The target, a thioesterase domain-containing protein: MSTSSFEQLILQCRQNSDFAPLLESIPYARLIGMRCLQLGEDVIFHLPAARDNIGNPTLPALHGGVIAGFMEHAAMLHLLMFMDMPHLPKIIDFSIDYLRAGHFRDTYAQCQVWRQGRRVTNVAISAWQTTRGEPIATARAHFKVDGA

The starting design, an 89-residue minibinder: HRDSVHIRIRTIYDGDPDDVQDTYIQLYLRLVRRLSGDDGDDDEPLLRRIAAHFRRFFGDEGATEEIDGNVMILDIPAKNVTVRIERRR

Structure prediction before any mutation:
Amino acid sequence: MSTSSFEQLILQCRQNSDFAPLLESIPYARLIGMRCLQLGEDVIFHLPAARDNIGNPTLPALHGGVIAGFMEHAAMLHLLMFMDMPHLPKIIDFSIDYLRAGHFRDTYAQCQVWRQGRRVTNVAISAWQTTRGEPIATARAHFKVDGA
Amino acid sequence: HRDSVHIRIRTIYDGDPDDVQDTYIQLYLRLVRRLSGDDGDDDEPLLRRIAAHFRRFFGDEGATEEIDGNVMILDIPAKNVTVRIERRR
């Protein structure tokens, strides 16, 4: 019997109802300081404010790129947290609509799975700073979930 | 309104009480009824459970909770964060 160390980490996080170790295992999520707030079955992703929390000088200069990276990783993490998949999801595409200027402030995101097929899953992501009713960006991602 | 929880996360930046961000989160209570164990009149167990999630998230150092009826104020001064949690029926 063999289990990858990453799949074992996911199982441990589910058993403990604590996904902080999963986020810490992902280099980009750690680089931008990404965390999650778990409120029962609701998960809200968090991108902390201020350049000092990111630690990479090129990240603060790319507002749109940081928001996009945050939202893309939120979608992937949501699938890892909530979908019972035999294989790690692989991103097929990601499209983003920037709706309002994003300031250097705390940013939150939440995901919803719209349609789960056997091979492809569609995830919607909304990011906001004040309220979800006034998002700074919305995005859509498709993931291959069949291991190919 | 149906049975819901309204959360305001207030962050103060650079220790400046005028440099404040408010972020609002609303939760619908199908989940919260399951967590509370019934639909009773007592809000306190629910408010404390939700506050515990925020203490895990922001940290517990110096945290205080104050409940008045259906409202909890969670203050985490080490992180310059105050969280207001209100149940609306």

The site on the target spans several strands and their adjoining loops. The strands present Leu37, Leu39, Ile44, His46 and Tyr108 for packing, while the loops supply an acidic turn (Gly40, Glu41, Asp42), the charged pair Arg105 and Asp106, and accessible backbone at Gln129 and Thr130. The binder's first two strands meet the region around target Tyr108, its first helix faces the acidic turn, and its second helix lies along target residues 35 to 39.

All structures and outcomes here are computed, so better or worse binding describes the quality of a predicted interface, untested by experiment.

## Step 1: Asp22Ala

Asp22Ala, in the binder's second strand, is predicted to bind far worse than the starting design. Asp22 only grazes target Gln129 and Thr130, yet the alanine variant cannot be placed reliably on the target. Such light contacts do not explain so large a loss.

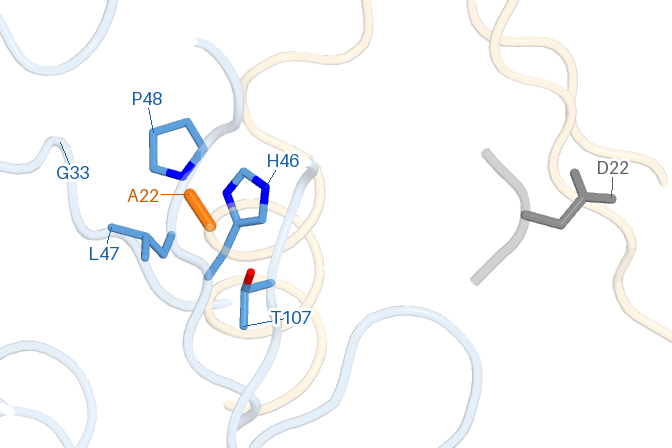
Asp22Ala overlaid on the earlier pose, with the old side chain in gray, the new one in orange, and target residues including His46, Leu47 and Thr107 in blue. Dashes in these pictures mark polar contacts in a single prediction; a bond that most other predictions lack is treated as absent in the text.

## Step 2: Arg34Met+Phe54Arg

With Arg34Met+Phe54Arg, predicted binding is much worse. Binder Arg34, in the first helix, has a salt bridge to target Glu41, and Phe54, in the second, rests against target Leu37. The variant has no dependable pose. Removing a charge pair and putting a charge on a hydrophobic patch could both hurt, and this step cannot separate them.

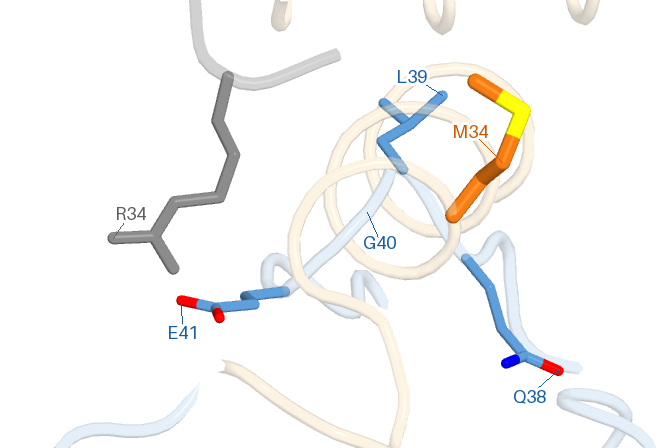
Arg34Met laid onto the earlier pose, with target Gln38, Leu39, Gly40 and Glu41.

## Step 3: Gln21Phe+Phe57Gly

Gln21Phe+Phe57Gly is also predicted to bind far worse. In the binder's second strand, Gln21 lies against target Arg105 and hydrogen-bonds to the backbone of Asp106 and Gln129. In the second helix, Phe57 covers target Arg35, Cys36, Leu37 and His46. No convincing complex forms in the model, perhaps because a phenyl ring cannot make glutamine's hydrogen bonds and glycine has no side chain to pack.

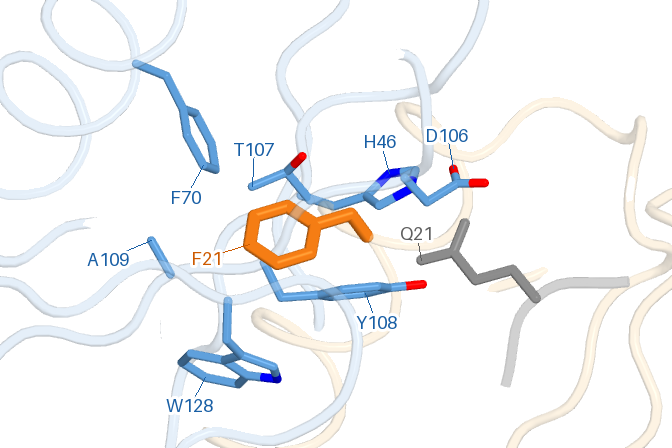
Gln21Phe superimposed on the earlier pose, with target residues including Asp106, Tyr108 and Trp128.

## Step 4: Gln21Glu+Tyr24Asp

The second-strand pair Gln21Glu+Tyr24Asp is predicted to bind much worse, leaving the starting design as the running best. Binder Tyr24 normally leans on target Thr130 and pairs with it backbone to backbone. The variant's placement is uncertain. It lacks both that aromatic ring and the Gln21 amide, and adds negative charge to an already acidic stretch of the binder; any of these may contribute.

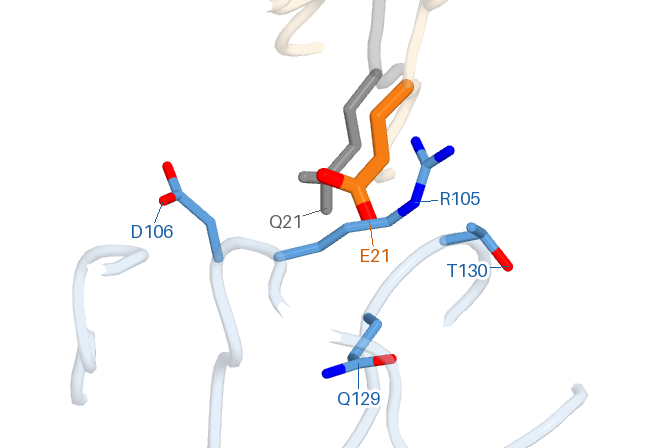
Gln21Glu with target Arg105, Asp106, Gln129 and Thr130.

## Step 5: Tyr28Ser

Tyr28Ser is predicted to bind better and becomes the running best. In the loop leading into the binder's first helix, tyrosine makes no lasting contact, whereas serine hydrogen-bonds to target Asp42. Binder Arg30 also gains a salt bridge to target Glu41, although Leu27 eases away from target Leu39. A hydroxyl on a short side chain seems well placed to engage the acidic turn.

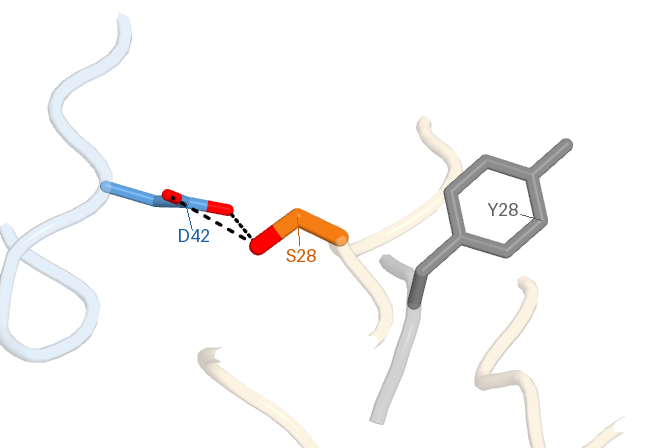
Tyr28Ser beside target Asp42.

## Step 6: Thr23Ala+Tyr24Phe

Against the new running best, Thr23Ala+Tyr24Phe is predicted to bind far worse. In the binder's second strand, Thr23 contacts target Tyr108 and hydrogen-bonds to the backbone of Gln129, while Tyr24 meets target Thr130. Each mutation removes a hydroxyl, and the variant finds no reliable position. Losing the threonine's bond is a plausible cause, but the change at position 24 may matter too.

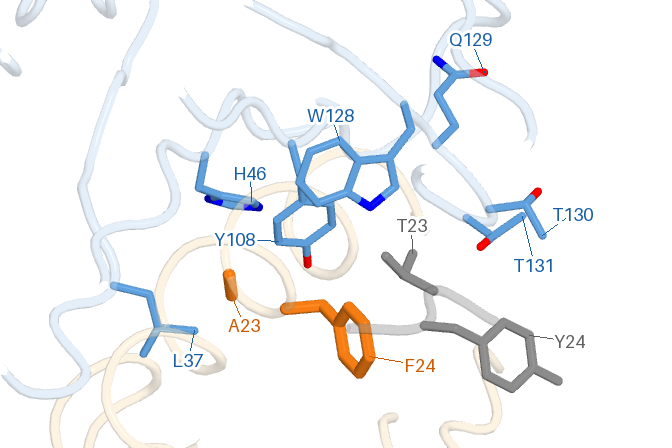
Thr23Ala+Tyr24Phe overlaid on the earlier pose, with target residues including Tyr108, Gln129 and Thr130.

## Step 7: Gln21Ser

Gln21Ser makes predicted binding worse. Serine still touches target Arg105 but loses the hydrogen bond that glutamine makes to the backbone of target Gln129. It is probably too short to span the gap from the binder's second strand, so polarity alone appears insufficient here.

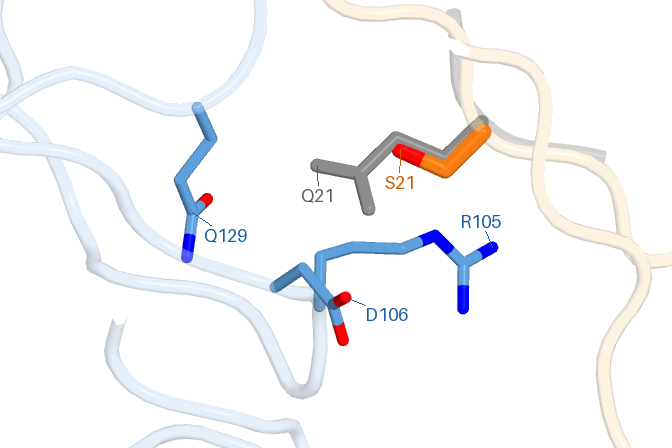
Gln21Ser with target Arg105, Asp106 and Gln129.

## Step 8: Gln21Glu+Arg34Ser

The variant carrying Gln21Glu+Arg34Ser is predicted to bind far worse. Binder Glu21 forms a salt bridge with target Arg105 and a hydrogen bond to Thr130, but gives up the bond to the Gln129 backbone. On the first helix, Ser34 cannot replace arginine's salt bridge to target Glu41, and binder Tyr13 loses a hydrogen bond to target Asp106. The new charge pair apparently does not compensate for what is lost.

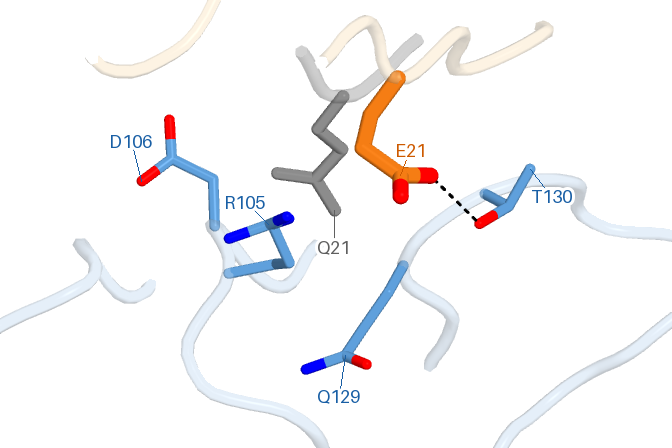
Gln21Glu shown among target Arg105, Asp106, Gln129 and Thr130.

## Step 9: Phe54Pro

Phe54Pro is predicted to bind worse. Phenylalanine packs against target Leu37, which proline hardly reaches, and an added contact between binder Gln21 and target Asp106 does not make up the difference. The likely cost is reduced hydrophobic cover, and proline may also strain the binder's second helix.

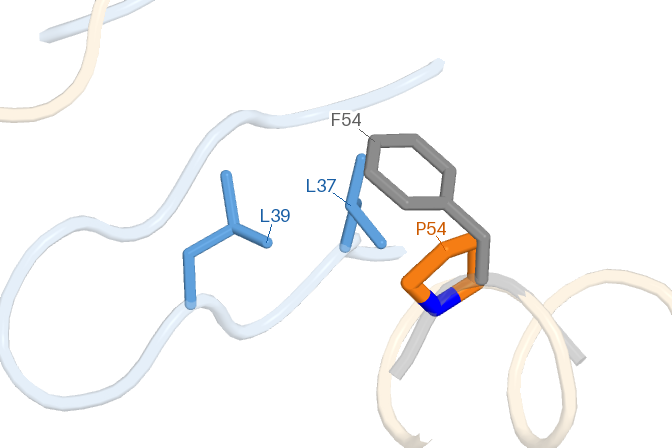
Phe54Pro with target Leu37 and Leu39.

## Step 10: Gln21Glu

On its own, Gln21Glu is predicted to bind far worse. The variant has no trustworthy pose, so this mutation alone could account for the outcomes in steps 4 and 8. Glutamate is about the size of glutamine, but its carboxylate cannot donate a hydrogen bond to a backbone carbonyl such as that of target Gln129. Together with the serine variant, this suggests that binder position 21 needs both reach and a donor.

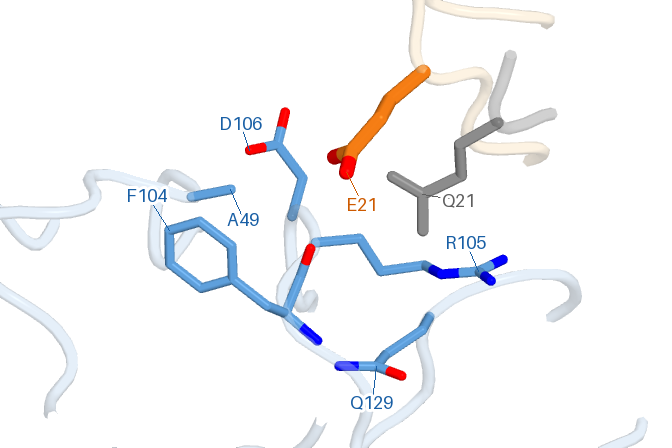
Gln21Glu with target Ala49, Phe104, Arg105, Asp106 and Gln129.

## Step 11: Thr23Leu+Ser28Arg

Predicted binding is much worse with Thr23Leu+Ser28Arg. Binder Leu23 keeps the contact with target Tyr108 but loses the hydrogen bond to the Gln129 backbone. Arg28, despite its complementary charge, loses serine's bond to target Asp42 and finds no stable partner. Binder Gln21 and Leu27 gain packing against target Asp106 and Leu39, respectively, which seems a poor exchange for the small hydroxyl side chains. Neither mutation's share is isolated.

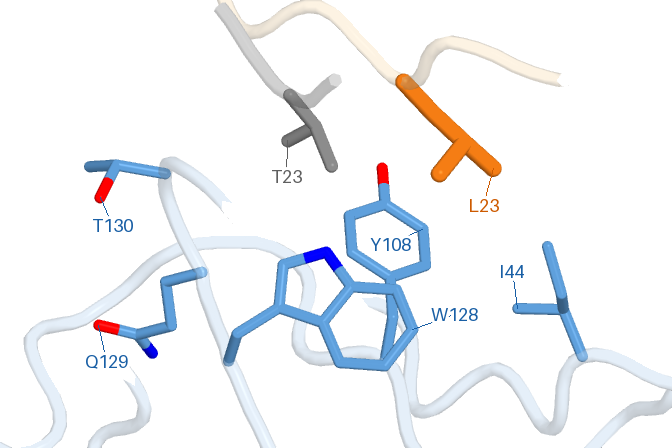
Thr23Leu with target Ile44, Tyr108, Trp128, Gln129 and Thr130.

## Step 12: Leu27Lys+Leu31Val

Leu27Lys+Leu31Val is predicted to bind far worse. In the binder's loop, Leu27 only brushes target Leu39, while lysine makes a salt bridge to Asp42 and a hydrogen bond to Gln110. In the first helix, Leu31 sits against target Leu39 and Asp42, but valine merely skims the turn. Binder Ser28 also loses its bond to Asp42. Lysine may displace serine from that partner, or valine may fit the turn poorly.

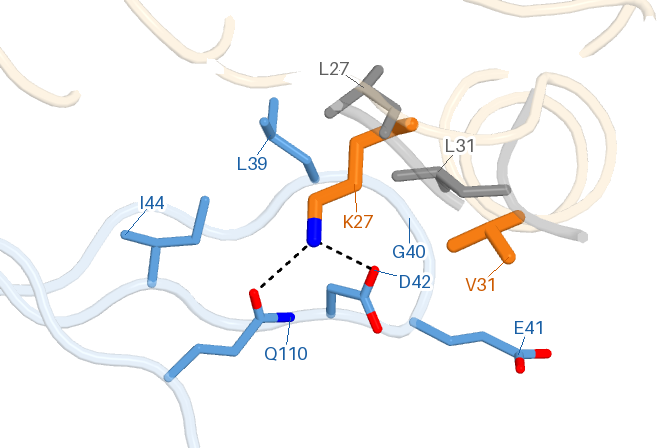
Leu27Lys+Leu31Val with target residues including Leu39, Asp42 and Gln110.

## Step 13: Thr11Tyr

Thr11Tyr, in the binder's first strand, is predicted to bind worse. Both threonine and tyrosine make only marginal contact with target Asp106. The larger ring adds no interaction, and the contacts leave the decline unexplained.

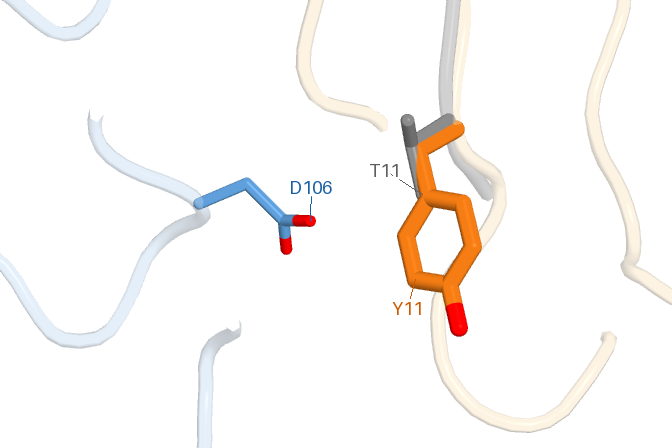
Thr11Tyr beside target Asp106.

## Step 14: Thr11Arg+Phe57His

Thr11Arg+Phe57His is predicted to bind better, and both mutations join Tyr28Ser in the running best. Binder Arg11 reaches target Asp106 and forms a salt bridge. His57 preserves phenylalanine's contacts with target Arg35, Cys36, Leu37 and His46, and adds hydrogen bonds to His46 and the Cys36 backbone. Binder Phe58 now meets target His46 too, while Tyr13 loses a bond to target Asp106. Charge matching and a polar ring are both plausible benefits, so the credit belongs to the pair.

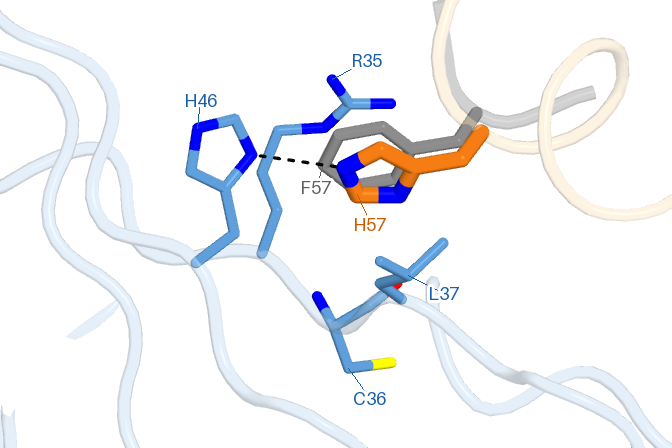
Phe57His with target Arg35, Cys36, Leu37 and His46.

## Step 15: Val20Met+Leu31Ser

With Val20Met+Leu31Ser, the design is predicted to bind better, and both mutations are carried forward. In the binder's second strand, Met20 grazes target Arg105 just as valine does. Ser31 nestles against target Gly40 and hydrogen-bonds to the backbone of Leu39, Glu41 and Asp42, as well as to the Asp42 side chain.

Binder Tyr24 gains a backbone hydrogen bond to target Trp128, and binder Leu27 and Arg34 gain packing, while Arg11, Tyr13 and Gln21 lose some. The contacts suggest that serine fits the polar turn more closely than leucine, although no variant separates it from Met20.

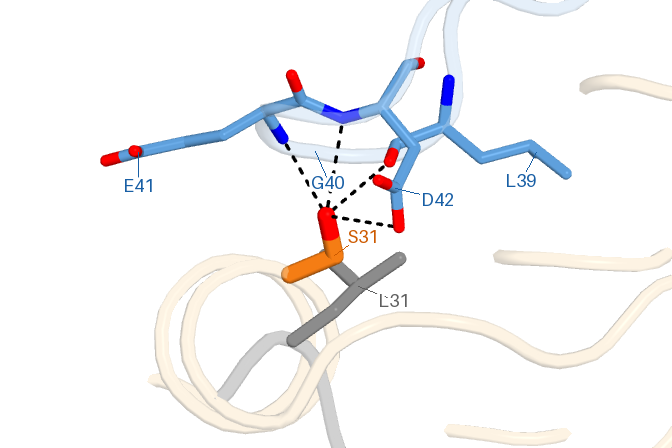
Leu31Ser with target Leu39, Gly40, Glu41 and Asp42.

## Step 16: His57Ser

His57Ser is predicted to bind worse than this running best. Serine retains contact with target Leu37 but loses histidine's interactions with Arg35, Cys36 and His46. Elsewhere, binder Tyr13 regains its bond to target Asp106, and Tyr24 loses its bond to target Trp128. This part of the second helix appears to need a ring's bulk and reach.

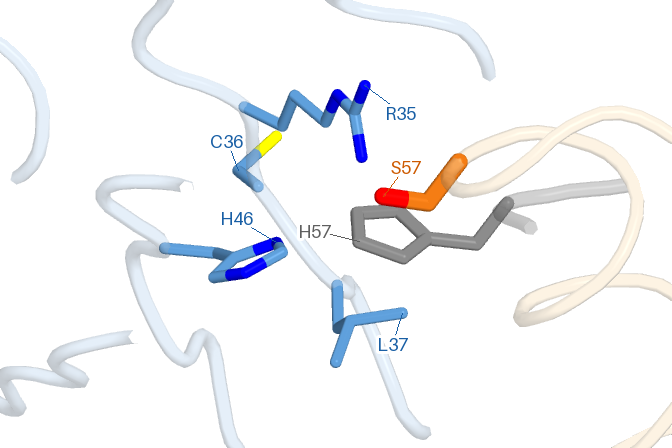
His57Ser with target Arg35, Cys36, Leu37 and His46.

## Step 17: Leu35Ala

Leu35Ala, in the binder's first helix, is predicted to bind far worse and is not kept. Leucine covers target Leu39 and Gly40, whereas alanine reaches only Gly40. Contacts around the turn rearrange: binder Leu27, Ser31 and Arg34 gain some, but Ser28 loses its hydrogen bonds to target Asp42 and Arg30 its packing against Glu41. The leucine may be a hydrophobic anchor that keeps those polar groups aligned.

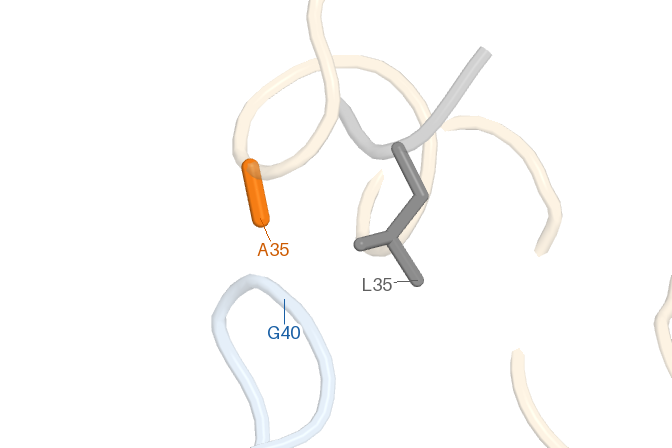
Leu35Ala near target Gly40, with the old binder laid onto the new pose.

## The overall best design

The best design comes from step 15. It carries Thr11Arg+Val20Met+Tyr28Ser+Leu31Ser+Phe57His and is predicted to bind far better than the start.

Its sequence: HRDSVHIRIRRIYDGDPDDMQDTYIQLSLRSVRRLSGDDGDDDEPLLRRIAAHFRRHFGDEGATEEIDGNVMILDIPAKNVTVRIERRR

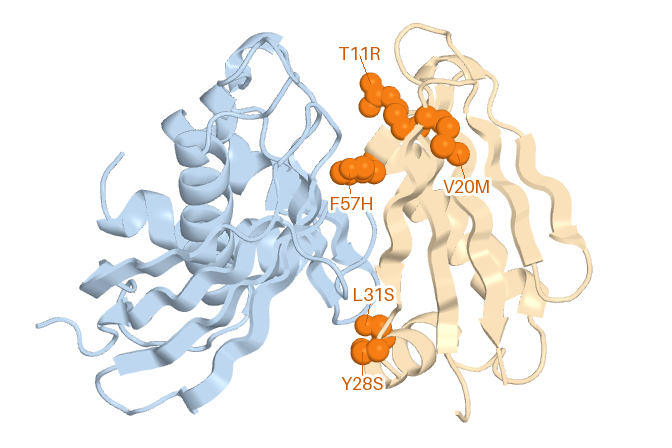
The whole final complex, with the target in pale blue, the binder in pale orange and side chains that differ from the start as orange spheres.

## What this target wants from a binder

At the target's acidic turn, the predictions favor small hydroxyl side chains at binder positions 28 and 31, with arginines at 30 and 34 pairing with target Glu41. Beside them, leucine at 35 covers target Leu39 and Gly40. Of the retained mutations, only Tyr28Ser shows its benefit in isolation.

Along the binder's strands, they favor Gln21 and Thr23, which combine packing with hydrogen bonds to the target's backbone, and Tyr24 against target Thr130. Binder Arg11 and Asp19 complement target Asp106 and Arg105, while Ile9 and Ile25 pack against target Tyr108 and Ile44. On the second helix, rings are preferred: Phe54 over target Leu37 and Leu39, and His57 and Phe58 against target His46.

The predictions argue against glutamate or serine at binder position 21, tyrosine at 11, proline at 54, and trimming the side chains at 35 or 57. They also favor keeping Asp22, despite its faint contacts. A new salt bridge is no guarantee of better predicted binding, especially when existing hydrogen bonds to the target are lost along the way.